# Shaping a minibinder for urease subunit gamma

The starting design is a 93-residue minibinder that lays its second helix across helices of the urease gamma subunit from Actinomycetes, with two strands and nearby loops extending the interface.

Target sequence: MLLTPHEQDRLLLSYAAELARRRRARGLRLNHPEAVAILTDHILEGARDGRSVAELMASGRDVLGRDDVMEGVPEMLDDVQVEATFPDGTKLVTVHHPIA

Starting design: GEPKYTPLDLPDIDEDDDPTDEPNWVQFMFDYETKKIIRAKTGKELSKKELKKALKKQEKWAKKWKKNADKYAVMIIFALRNLRALKEALAAQ

The predicted pose of the binder on its target:
Amino acid sequence: MLLTPHEQDRLLLSYAAELARRRRARGLRLNHPEAVAILTDHILEGARDGRSVAELMASGRDVLGRDDVMEGVPEMLDDVQVEATFPDGTKLVTVHHPIA
Amino acid sequence: GEPKYTPLDLPDIDEDDDPTDEPNWVQFMFDYETKKIIRAKTGKELSKKELKKALKKQEKWAKKWKKNADKYAVMIIFALRNLRALKEALAAQ
């Protein structure tokens, strides 16, 4: 059985987030796609964990700080929007200004 | 149910690129079923002309990033997903 585009995207995102987290742990300041990968994976994994939309909208603002990313990244990220599968259905999670 | 949409961060098609390591990024949504790409802020679908421009811009950036694939690995992952989505959207036109 071949993977669907959605399944492939989920795998690619998971790897991107893991690599970005290792770079963050070494003190590297993250670029835009690295930041997006970490934030998106946080929401998807939280939905899998059964956390609520409201909880993830709040916690998404606590994942990355300004010092974690390259200059300009916080201002470029107005919103992060993720359609995630929760135990009770698929829902859109929007985190506004995730990096303050 | 599986998600119907996935976000795509694409290089801005309305502005010229600056000489930097990465473009200005704009959020779009890709519909896995219809293959349409819409602007996240407005919901407006990208036209065939806009899809061709986005594809050309993404290809140009991907070529640049591949010159230092270790540094730009996550940008290349985004480029891979973006190029797939853009090609599917163009084929569905």

The binder's helix presents V74, I77 and F78 to a largely nonpolar surface, while R81 and R84 form salt bridges with target D9. Binder W25 rests on target H32, P33 and M76, and the binder's N-terminus runs alongside target E83.

All structures here, and the binding outcomes judged from them, are computed rather than measured. Each candidate adds mutations to the working design, the best binder so far, and is compared with it.

## The strands and the second helix

Problem: Classify the predicted effect of Y5N+W25E+Q27L on affinity: enhancing, neutral or detrimental?

Solution: Strongly detrimental. The candidate cannot be placed reliably on the target, so its contacts are unknown. Trading the large W25 ring for a carboxylate plausibly undermines packing against target H32, P33 and M76, though the other two strand mutations may contribute.

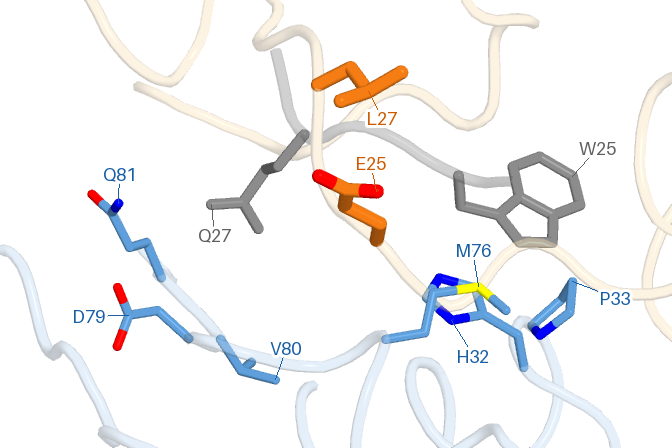
W25E and Q27L, overlaid on the earlier pose, with old side chains gray, new ones orange, and target H32, P33, M76 and D79 to Q81 blue. These views use one predicted model apiece and draw its polar contacts as dashes; the description keeps to bonds found in a majority of the models.

Problem: Is F78H+R84L predicted to bind more tightly than the working design?

Solution: No, far less tightly. The more polar H78 keeps target P33 but loses V36, and L84 cannot form the salt bridge to target D9. Either loss on the helix could be responsible.

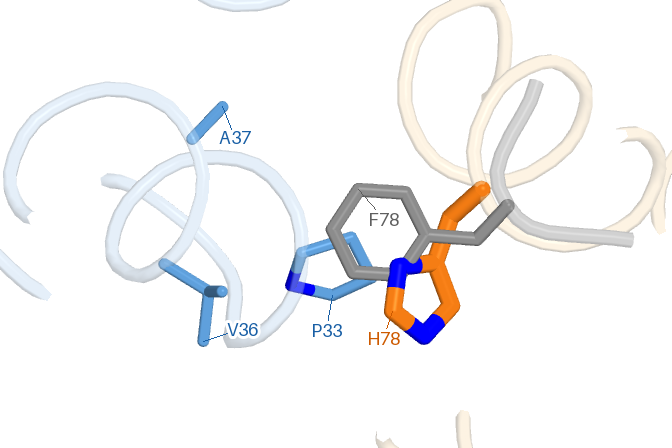
F78H beside target P33, V36 and A37.

Problem: Can you tell whether P7I damages the modelled interface?

Solution: No, it likely benefits binding. In the first strand, proline only grazes target Q81, whereas isoleucine settles against it. Binder R84 also gains a hydrogen bond to the backbone of target P5, though neither contact is necessarily the cause. P7I joins the working design.

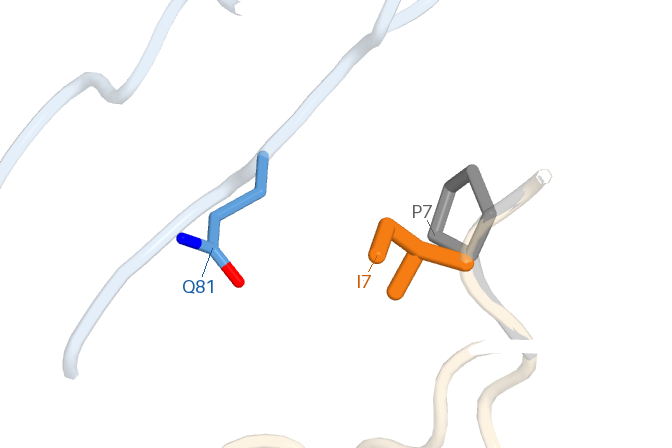
P7I beside target Q81.

Problem: Assess whether W25Y damages predicted binding.

Solution: It does; predicted binding suffers greatly. Tyrosine still touches target H32, P33 and M76, so the contacts alone do not explain the drop. Tryptophan's broader double ring may cover this patch more fully.

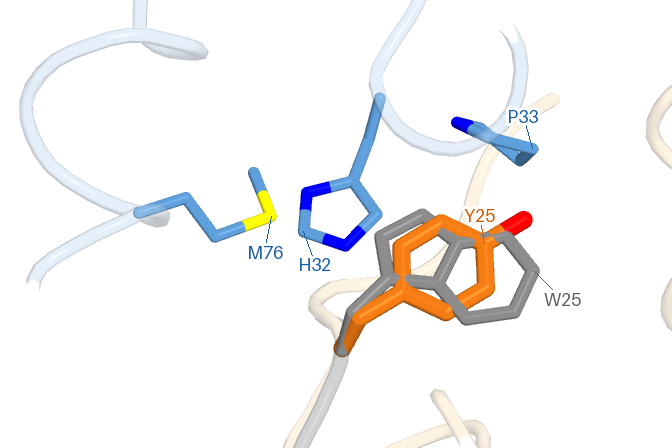
W25Y against target H32, P33 and M76.

## The N-terminus and first strand

Problem: Is G1S+P3Y expected to be enhancing, neutral or detrimental for affinity?

Solution: Detrimental. Both new loop residues hydrogen-bond to target T85, and Y3 reaches more surface than proline. However, binder R81 loses its salt bridge and its contact with target L12, and binder Y32 loses packing against target D9. The local gains may come at the cost of fit elsewhere.

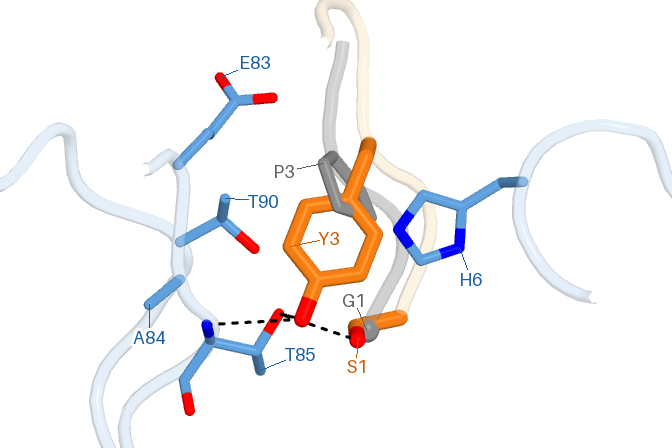
G1S and P3Y near target H6, E83, T85 and T90.

Problem: Does D9F+K71Q tighten predicted binding?

Solution: No, it weakens it. Binder F9 replaces aspartate's hydrogen bond to target H32 with packing against H32, V36 and L77, while binder I7 and Q27 lose contacts with the target strand. Q71 keeps the backbone bond to target R23. The bulky ring may displace its neighbours, but its effect is not isolated.

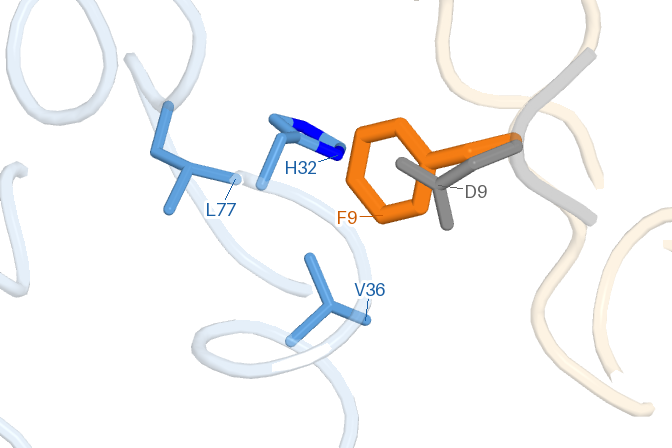
D9F among target H32, V36 and L77.

Problem: Would you expect I7L to damage the interface?

Solution: No, predicted binding holds. Leucine makes less contact with target Q81 than isoleucine does, suggesting that this contact is dispensable. The working design keeps I7.

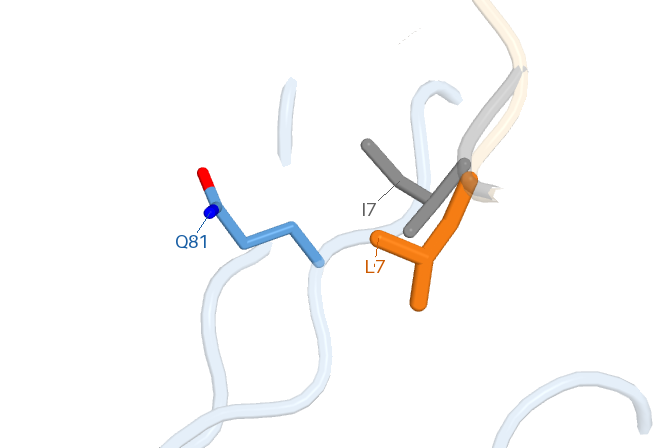
I7L next to target Q81.

## Around target P33 and along the helix

Problem: Assess whether V74H harms modelled binding.

Solution: It does, severely. On the binder helix, valine fits among target A16, L19, P33 and E34. Histidine keeps these neighbours and adds a hydrogen bond to the A16 backbone, but binder I77 loses target L12. A larger, polar ring probably suits this snug site poorly.

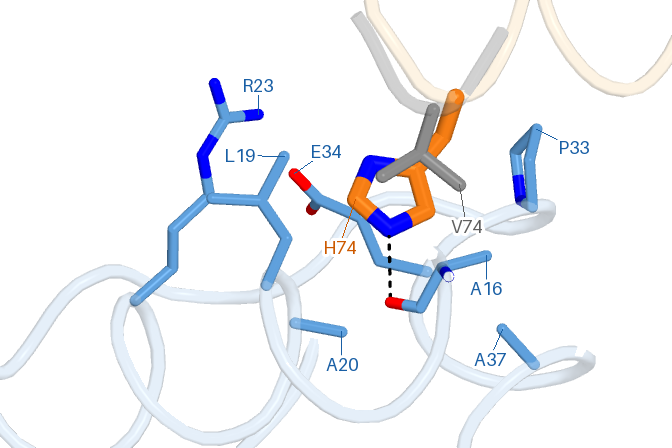
V74H surrounded by target A16, L19, A20, P33 and E34.

Problem: Classify the computed effect of D9L+M29L+M75N on affinity.

Solution: Enhancing. Binder L9 gives up a hydrogen bond but lies against target H32, P33 and V36, a patch that plausibly prefers a nonpolar partner. N75 turns methionine's packing against target N31 into a hydrogen bond, and binder E22 now bonds to N31 too. L29 only brushes target Q81. The three share the credit, and all are carried forward.

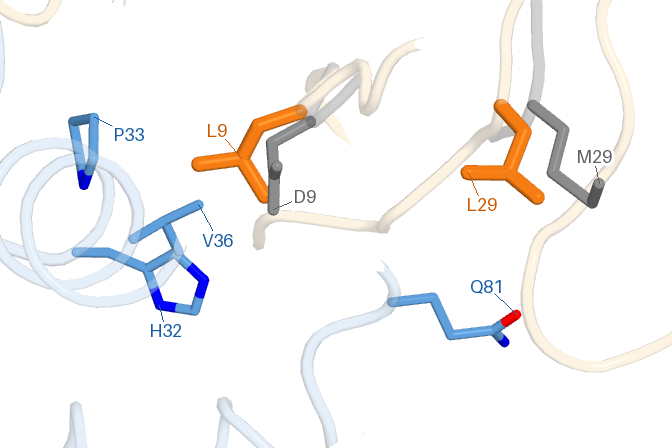
D9L and M29L with target H32, P33, V36 and Q81.

Problem: Is the D70P candidate predicted to bind more tightly?

Solution: No, about as tightly. This helix position bonds to target R23 through its backbone, and proline preserves that bond, which may explain the tolerance. D70 stays.

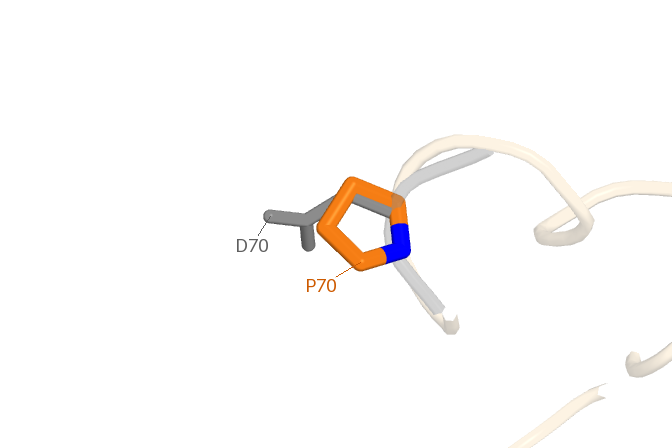
D70P, with no target residue near enough to draw.

Problem: Can you say whether R81K damages the modelled interface?

Solution: No, binding likely holds. Lysine still lies against target D9 and L13, but loses the salt bridge and the contact with target L12. That charge pair appears inessential. The working design retains R81.

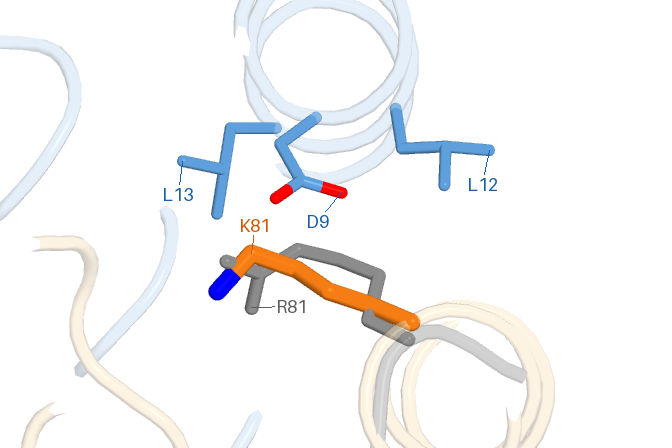
R81K beside target D9, L12 and L13.

Problem: Assess whether P3S+W25S+R81Y damages predicted binding.

Solution: It does; predicted binding falls sharply. Little S25 scarcely reaches the patch that tryptophan covers, and Y81 loses the salt bridge and target L13. New hydrogen bonds from S3 to target H6 and E83 do not compensate. Given W25Y, tryptophan's removal is the leading suspect.

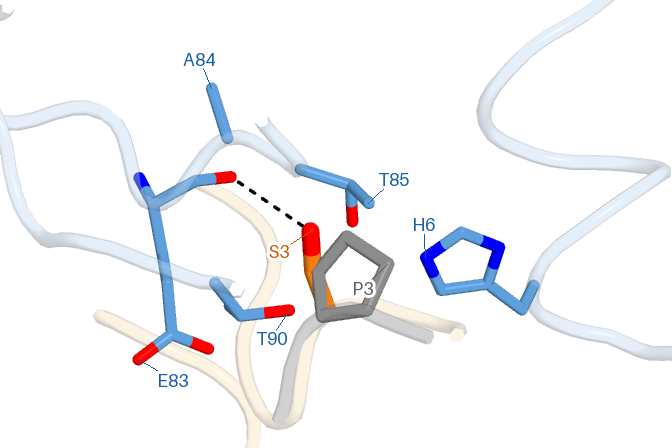
P3S near target H6, E83 and T85.

Problem: Is the predicted effect of K71M+N75Y enhancing, neutral or detrimental?

Solution: Strongly detrimental. M71 keeps the backbone bond to target R23. Y75 touches target N31 and P33 but lacks asparagine's hydrogen bond, while binder E22 loses N31 and binder W25 loses target M76. Tyrosine may crowd this small polar network.

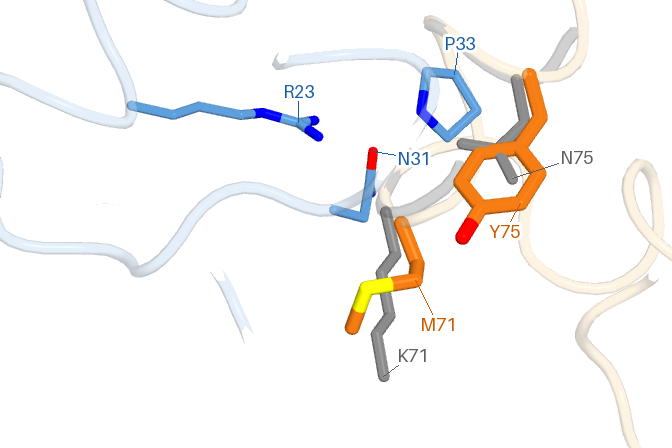
K71M and N75Y with target R23, N31 and P33.

## The target's strand and neighbouring helices

Problem: Does K4Y+Q27Y give tighter computed binding?

Solution: No, looser. Y4 keeps the backbone bond to target E83 and adds packing there. Y27 reaches target H32 and L77 but gives up glutamine's hydrogen bonds to the backbone of target D79 and Q81. Those bonds may help secure the binder's second strand.

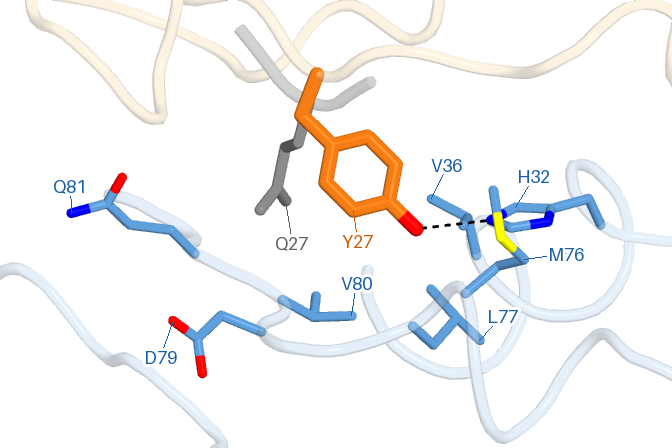
Q27Y among target H32, L77, D79 and Q81.

Problem: Would you expect Y5H+R81I to damage the interface?

Solution: No, predicted binding improves. H5 retains tyrosine's contacts with target E83 and adds a side-chain hydrogen bond. I81 gives up the salt bridge but still rests against target D9, L12 and L13, where the leucines should suit a nonpolar partner. Either mutation could supply the gain, and both enter the working design.

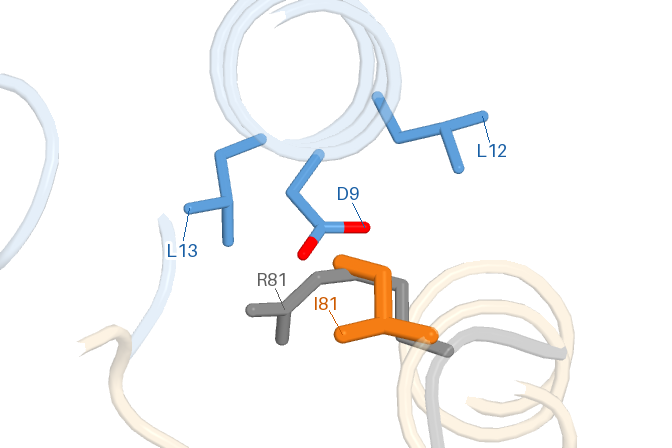
R81I against target D9, L12 and L13.

Problem: Assess whether G1A+Y32R+F78K harms modelled binding.

Solution: It does, greatly. K78 loses all of phenylalanine's steady contacts with target L13, P33, V36 and A37, a hydrophobic surface ill suited to a charge. Loop residue R32 holds target H6 but loses P5 and D9, while A1 keeps its backbone bond to target T85. Losing either aromatic ring could explain the drop.

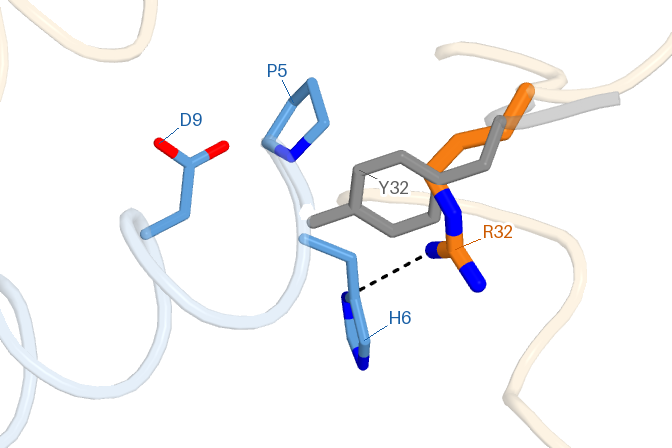
Y32R near target P5, H6 and D9.

Problem: Classify the predicted effect of L9I on affinity.

Solution: Neutral. Isoleucine meets target H32, P33 and V36 just as leucine does, so either branched shape seems acceptable. L9 stays.

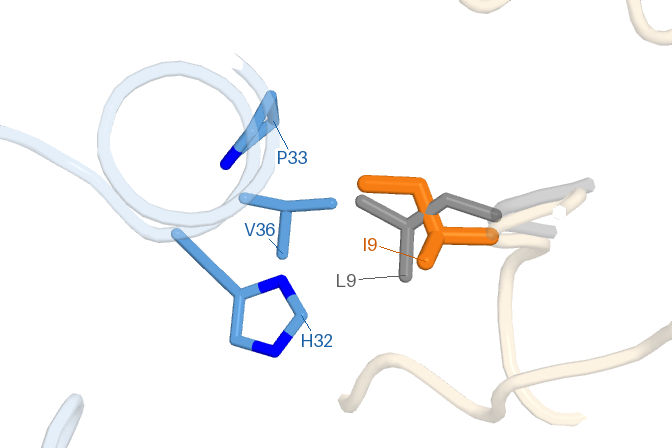
L9I against target H32, P33 and V36.

## The whole interface

The best design carries Y5H+P7I+D9L+M29L+M75N+R81I. Its interface is confidently modelled, and it is predicted to bind far better than the starting design.

Final design: GEPKHTILLLPDIDEDDDPTDEPNWVQFLFDYETKKIIRAKTGKELSKKELKKALKKQEKWAKKWKKNADKYAVNIIFALINLRALKEALAAQ

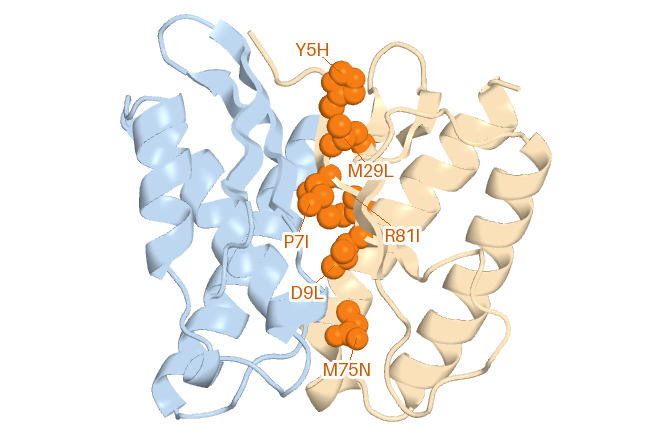
The final complex, with the target pale blue, the binder pale orange and the side chains changed from the start as orange spheres.

The predictions favor a nonpolar core around target P33: tryptophan at binder position 25, compact valine at 74, phenylalanine at 78, and leucine or isoleucine at 9. Single mutations support W25 and V74, whereas the case for F78 rests on combined changes.

Around that core, they favor designs with modestly sized hydrogen-bonding side chains: N75 for target N31, Q27 for the target's strand backbone, and H5 for target E83. Isoleucine or leucine suits binder position 7, position 81 can be nonpolar, and Y32 and R84 appear worth keeping beside target D9.

They disfavor shrinking W25, placing polar or charged groups at 74 or 78, and combinations that put large aromatic rings at 3, 9, 27 or 75. Such rings often gain contacts locally while the binder loses others elsewhere.